# A helical minibinder for JNK pathway associated phosphatase

Let's begin with a leucine. It sits on a loop of our target, JNK pathway associated phosphatase from Pecora, and offers a greasy side chain at a site otherwise rich in charged and polar groups.

Here is the target: MGNGMSQILPGLYIGNFKDARDAEQLSENKVTHILSVHDSARPMLQGVKYLCIPAADSPSQNLTRHFKESIKFIHECRLQGEGCLVHCLAGVSRSVTLVVAYIMTVTNFGWEDALHTVRAGRSCANPNLGFQRQLQEFEELQVHQFRQWLQEEYGESPLQDAEEARTILAEPGILKSWPFLRRP

And here is the starting binder, 91 residues in three helices: QREEREERYRQRFEARLARYRQRLRAKIRRLFAEFGDEELEERQIRRHERLINDHLGLEDENPDYEELDERIDDLFDILEELVEVEAEEAQ

Backbone model:
């Protein structure tokens, strides 16, 4: 966890509750959009655009219903060349889940490769098991429709996210550390 | 040796967790006492206990106490700031 938000892709950050209130970091990273996903999510800073999703870090919490609005919020920010912070309380499960779904939509990655992309920038990323099942279900049932929707809504992205994410995954040692997949 | 190492990590983690819980409760009581609303204070204590349990996975059958011990300081730094923010907003 430590101090500081983590860059996952250009213009896309994950952090904890303290990062979302850290004006110096927000300014340094040109963050103009904050996606807040935790049980008390609400706008907190002036001059920043918010998407607030009240949500628990519980396997029974449905995050899938929020994927489309989250992806739209993130993508529109990044297309403007600005920074989007996606945060929850600890920055390890809820916010990670939304960002993984985003990466799956802007690339052709499955949920595991998308999660590995997040973990390359933020090693503590570890969605709870219910969220992992929701990401697997999203991959199986919905992600192709979301990719088509994104293409239809915004056209071809100038961001080259698939290429960037492949470069990240190709770094030596990135796949040796896989703690999120350890199950009893 | 492995069993003794795991028990040592569990004991260390549980002792630190108990101290952190006590500190956070005292902070909640101090910051929310001025509102004169005992039910609000108790709701905040229950809410933060739920956040602790959920984020540490304390109801899991086989916790990794070494991993939990490594994360607990940062979690409680975050929770203390959350309490301060929520108390300010309640004014």

All the structures and binding outcomes we discuss are computed, and none is measured in a laboratory.

That leucine is the target's L89, and the binder meets it with L51 from helix 2 and I78 from helix 3. Further along helix 3, binder residues E81, L82 and V85 lie against a target helix bearing F17, K18 and R21. On another target loop, D39 pairs with the binder's R47, and R42 with the binder's E89. A script chooses the replacements, and each trial builds on the running best and is compared with it.

## The periphery and the face of helix 3

Trial 1 puts E to Q at position 6 on the binder, and predicted affinity decreases. E6 lies in helix 1 with no lasting hold on the target, yet the variant cannot be placed with confidence. The contacts don't explain this, and we keep the starting design.

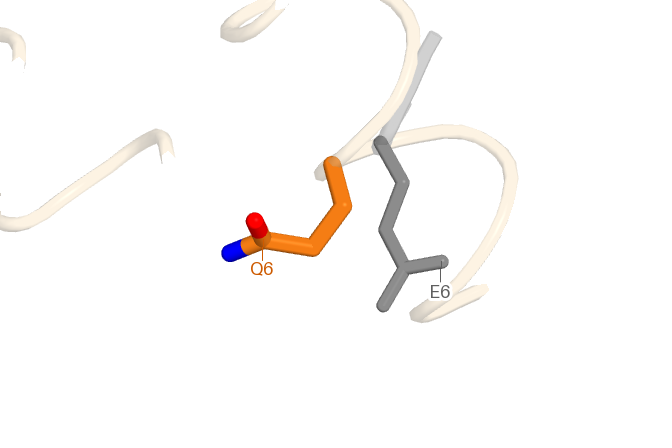
E to Q at binder position 6, overlaid on the earlier pose, with the old side chain gray and the new one orange; target residues, blue in these close-ups, are too distant to appear. Dashes in these pictures mark polar contacts in a single prediction; the text follows the consensus of the predictions, so the two can differ.

In trial 2, owing to E to S at position 59, the modelled complex strengthens. Neither side chain at this binder loop position engages the target consistently, so any benefit is presumably indirect. S59 goes into the running best.

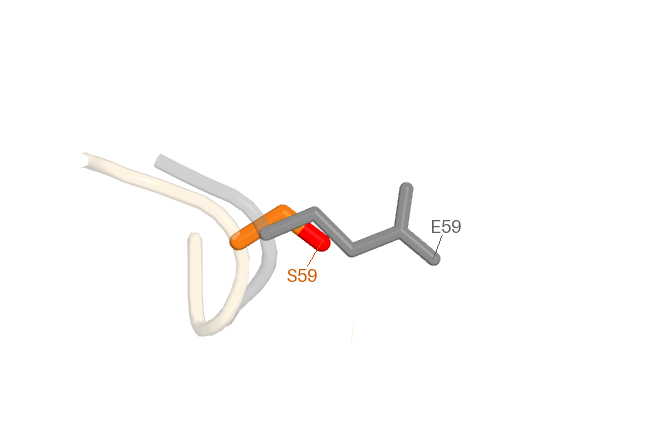
E to S at binder position 59, with no target residue near enough to draw.

Were the binder to take on trial 3's L to N at position 79, L to A at position 82 and E to Q at position 86, the predicted result would be a large loss of binding. Beforehand, L82 rests against the target's F17, L79 grazes target L89, and E86 brushes target S40 and R42. Afterwards there is no reliable arrangement to inspect. Stripping hydrophobic surface from helix 3 is a plausible cause, but we can't apportion the blame.

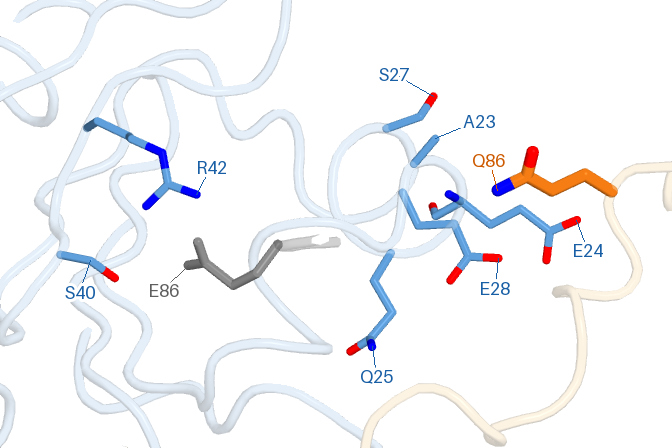
E to Q at binder position 86, overlaid on the earlier pose, with target residues including E24, E28, S40 and R42.

Trial 4 brings Q to S at position 1, and predicted affinity roughly matches the running best. The binder's first residue makes no sustained contact in either form, and we keep Q1.

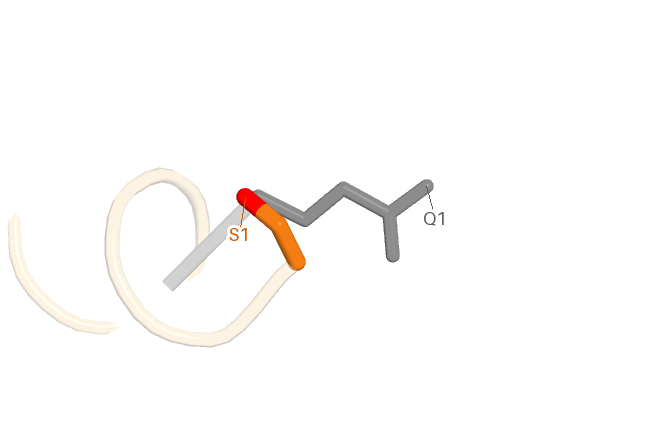
Q to S at binder position 1, with no target residue in range.

## Helix 2 and the target's D39 loop

Trial 5 combines R to F at position 47, E to L at position 67 and E to Y at position 89, and the computed complex strengthens. Look at what is traded. The binder's R47 gives up a salt bridge to target D39 and a hydrogen bond to S40, and F47 lies against D39 instead. The binder's E89 gives up its salt bridge to target R42, and Y89 leans on that arginine. Position 67 stays out of contact.

The neighbours adjust too: binder L51 now reaches target D39, V85 reaches M44, and E86 hydrogen-bonds to S40. Exposed salt bridges compete with water, so broad aromatic contact may be worth more here. No single replacement can claim the gain, and all three are carried forward.

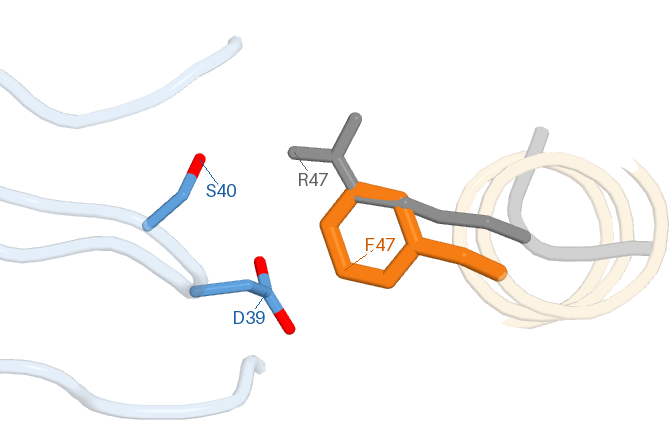
R to F at binder position 47, beside target D39 and S40.

With trial 6's L to H at position 51, D to N at position 60 and L to S at position 82, we would expect a large loss of binding. In the running best, binder L51 sits against target D39 and L89, binder L82 sits against F17 and L89, and the loop residue D60 is uninvolved. The variant's position on the target is uncertain. Making both leucines polar probably spoils the hydrophobic cover over target L89, though their effects are entangled.

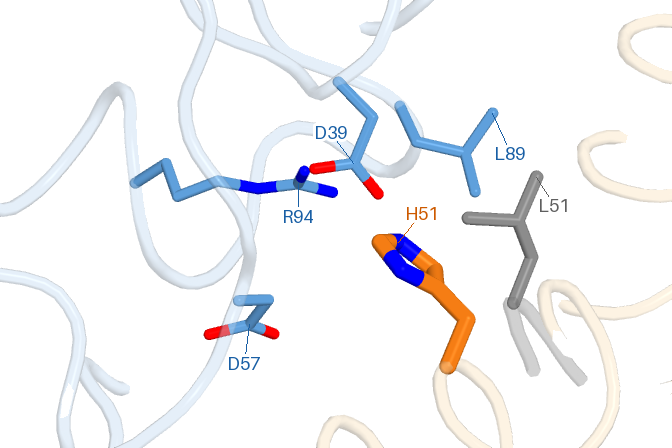
L to H at binder position 51, with target D39, D57, L89 and R94.

Trial 7 makes L to Q at position 51 alone, and predicted affinity falls steeply. Where leucine spans target D39 and L89, glutamine yields no trustworthy complex. The two are similar in size, so I infer that this spot needs a nonpolar side chain, which would fit the histidine variant as well. L51 stays.

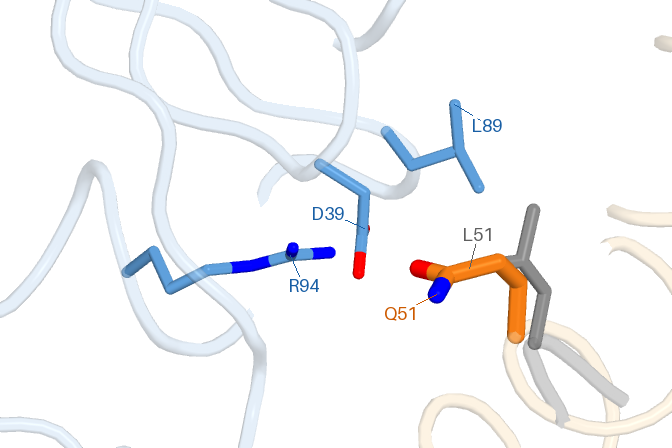
L to Q at binder position 51, overlaid on the earlier pose near target D39, L89 and R94.

Owing to D to S at position 54, the modelled complex in trial 8 weakens. The binder's D54 sits near the target's D39, and you might think removing a like charge would help. But serine only skims target D57, and binder V85 loses touch with target M44. A small shift in seating may outweigh any electrostatic relief, so we retain D54.

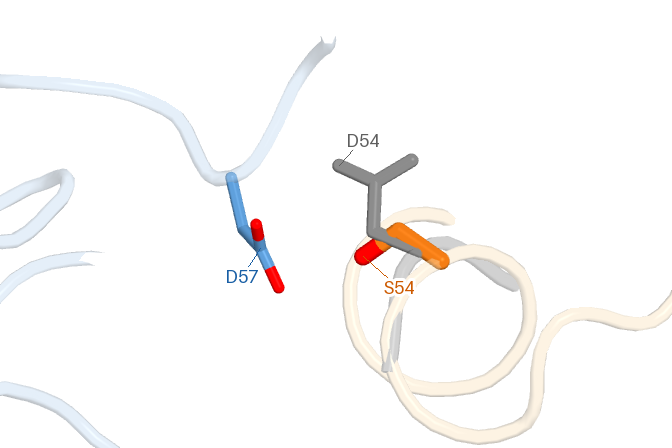
D to S at binder position 54, next to target D57.

## The target's K18 and R21, and back to helix 2

Were the binder to adopt P in place of E at position 81, as in trial 9, the prediction would be a severe loss of binding. E81 lies along target K18 and R21 and forms a salt bridge with R21; with proline, no dependable docking emerges. Proline removes the charge and lacks the backbone hydrogen that a helix needs, so it may well distort helix 3 too.

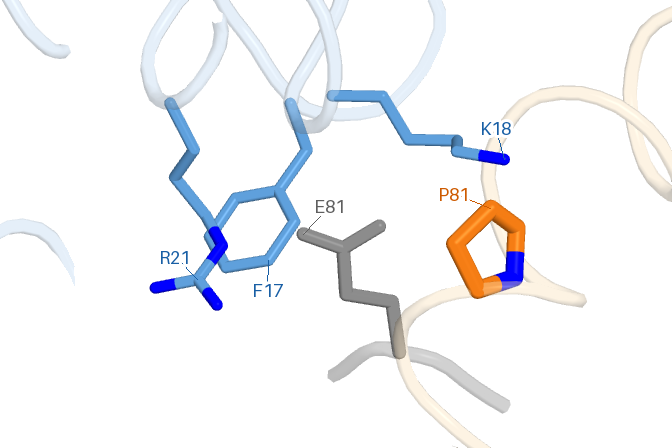
E to P at binder position 81, overlaid on the earlier pose by target F17, K18 and R21.

Trial 10 carries D to S at position 74, E to D at position 81 and E to R at position 86, and predicted affinity drops sharply. Beforehand, binder D74 lightly touches target M1 and G2, E81 pairs with R21, and E86 has a hydrogen bond to S40 and a salt bridge to R42. The variant finds no convincing placement. An arginine facing the target's R42 is my main suspect, but this trial doesn't isolate it.

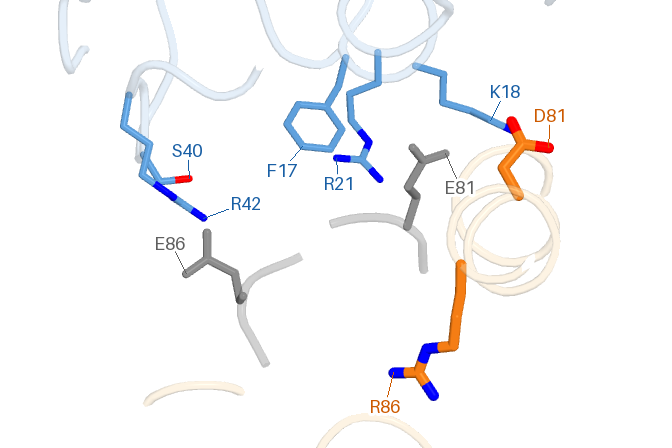
E to D at binder position 81 and E to R at position 86, overlaid on the earlier pose, with target F17, K18, R21, S40 and R42.

In trial 11, with E to D at position 49, L to Q at position 51 and R to L at position 71, the computed complex weakens greatly. Binder E49 and R71 have no regular partners in the running best, whereas L51 meets target D39 and L89. Again the binding arrangement is unresolved. Q51 does comparable damage alone, so we learn little about its companions.

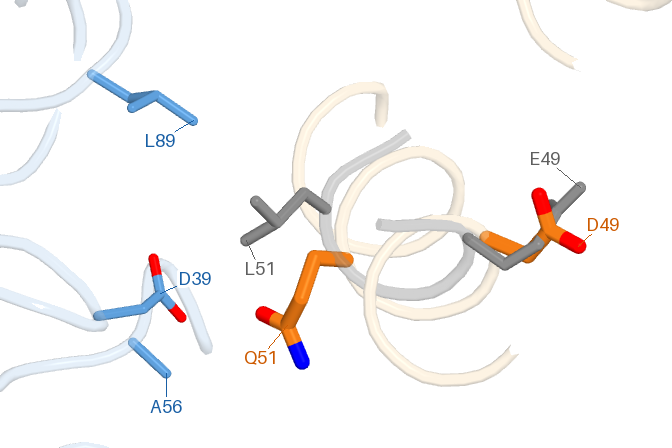
L to Q at binder position 51 and E to D at position 49, overlaid on the earlier pose, with target D39, A56 and L89.

Give the binder F to S at position 47, as trial 12 does, and the expected result is a large loss of binding. The ring lies against target D39, while serine keeps no hold on the target. Binder L51 also loses D39, and E86 loses its salt bridge to target R42. Arginine and phenylalanine both reach this loop, so size seems to matter, perhaps by steadying neighbouring contacts. F47 remains.

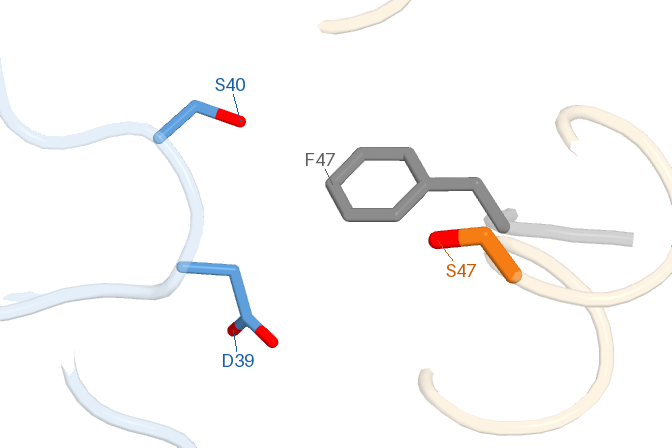
F to S at binder position 47, beside target D39 and S40.

Trial 13 places E to L at position 81, and predicted affinity decreases. Leucine still lies along target K18 and R21, and even reaches F17, but it cannot form glutamate's salt bridge with R21. The added nonpolar contact apparently doesn't repay the lost charge, and we keep E81.

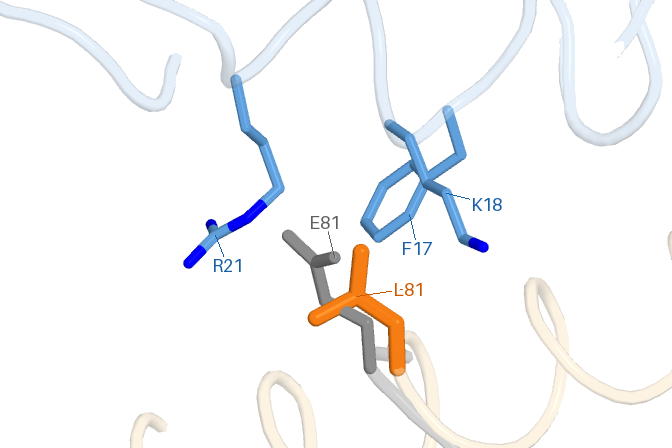
E to L at binder position 81, among target F17, K18 and R21.

With H to Y at position 48 in trial 14, the modelled complex holds about as well as before. Neither ring settles against the target. Elsewhere, binder E81 gains a salt bridge to target K18 but loses its close fit against R21, and binder E86 loses its hydrogen bond to S40. These shifts may roughly cancel, and H48 stays.

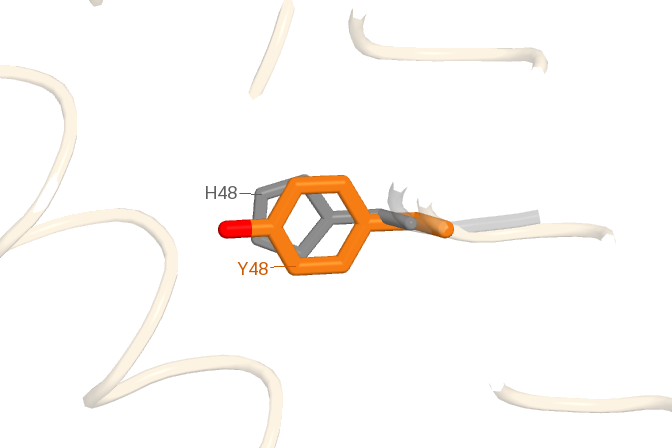
H to Y at binder position 48, with no target residue close enough to show.

## The target's L89 loop and the acids of helix 3

Were the binder to take on H to L at position 55, trial 15 predicts an improvement in binding. H55, in helix 2, touches target L89 and hydrogen-bonds to R94. Leucine keeps the L89 contact and gives up the hydrogen bond, while binder E81 picks up a salt bridge to target K18. A nonpolar partner for the target's leucine seems to be worth more than that hydrogen bond. L55 joins the running best.

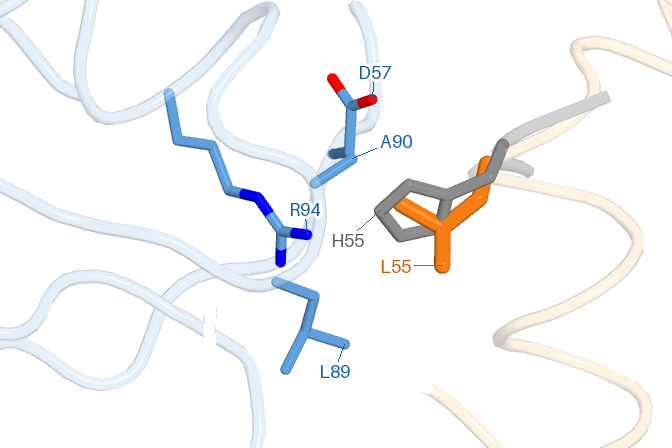
H to L at binder position 55, with target D57, L89, A90 and R94.

Trial 16 introduces E to M at position 86, and predicted affinity falls a long way. Glutamate ties the binder to target S40 by a hydrogen bond and to R42 by a salt bridge. Methionine has the length but neither capability, and the variant can't be positioned reliably. The acid looks important, consistent with the earlier combinations containing Q86 or R86, and we keep it.

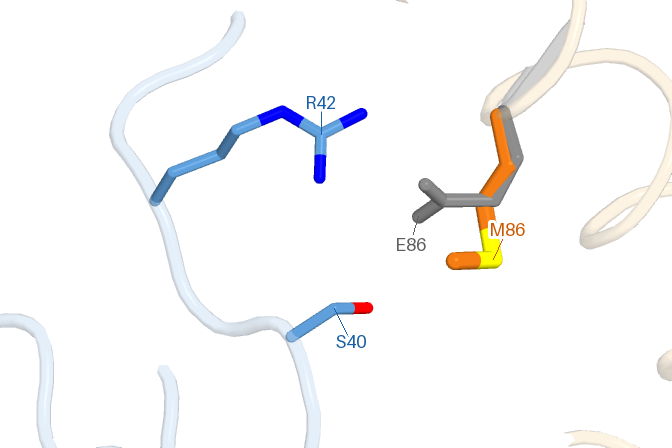
E to M at binder position 86, overlaid on the earlier pose near target S40 and R42.

With E to D at position 81 in trial 17, the computed complex is about as strong as before. Glutamate lies along target K18 and R21 and pairs with both; the shorter aspartate retains only the salt bridge to R21. Charge appears to matter more than length. That also points away from D81 as the cause in trial 10, although the background has since changed. With no gain, E81 stays.

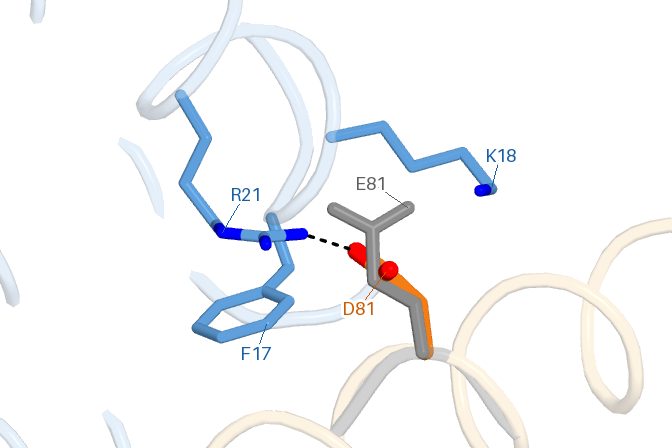
E to D at binder position 81, facing target F17, K18 and R21.

Finally, were the binder to take on trial 18's Q to A at position 22, I to V at position 28 and E to D at position 81, we would expect essentially no change in binding. The helix 1 positions stay clear of the target throughout. This time D81 forms salt bridges with both target K18 and R21, though without glutamate's close packing. None of these replacements is kept.

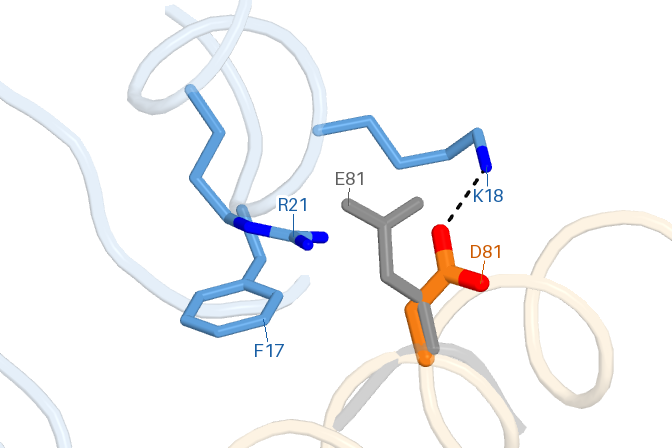
E to D at binder position 81 in this combined variant, with target F17, K18 and R21.

## What the target wants from a binder

The overall best is the design from trial 15. It carries F47, L55, S59, L67 and Y89, its modelled interface is confident, and its predicted binding is far better than the start's.

Its sequence is: QREEREERYRQRFEARLARYRQRLRAKIRRLFAEFGDEELEERQIRFHERLINDLLGLSDENPDYELLDERIDDLFDILEELVEVEAEYAQ

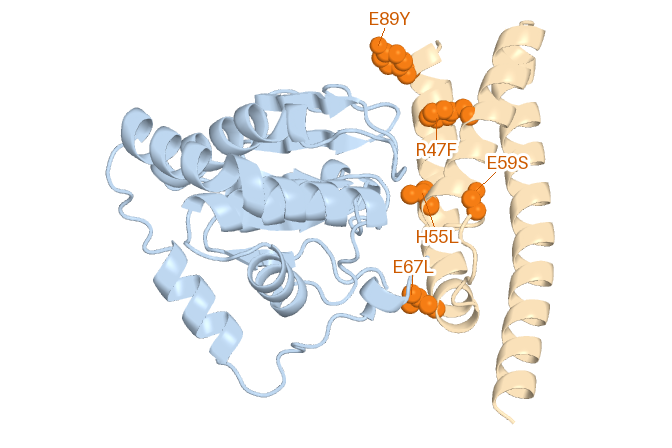
The whole final complex, with the target pale blue, the binder pale orange and the side chains that differ from the start as orange spheres.

The predictions favor a hydrophobic centre. Binder L51, L55, I78 and L82 gather around the target's L89, while L82 and V85 cover its F17. The evidence is most direct for leucine at positions 51 and 55; position 82 changes only in combinations, and 78 and 85 go untested.

Around that centre, they favor acids facing the target's basic residues: E or D at binder position 81 for K18 and R21, and E at position 86 for S40 and R42. Binder D77 also pairs with K18 in the final model. Against the target's D39, they favor a large side chain at position 47, with phenylalanine in the best design. The binder's Y89 rests on target R42, though its own contribution is never isolated.

What they disfavor is a polar residue at binder position 51, a small one at 47, proline or leucine at 81, and loss of the acid at 86. Even D54, despite the like charge beside it, is predicted to serve better than serine.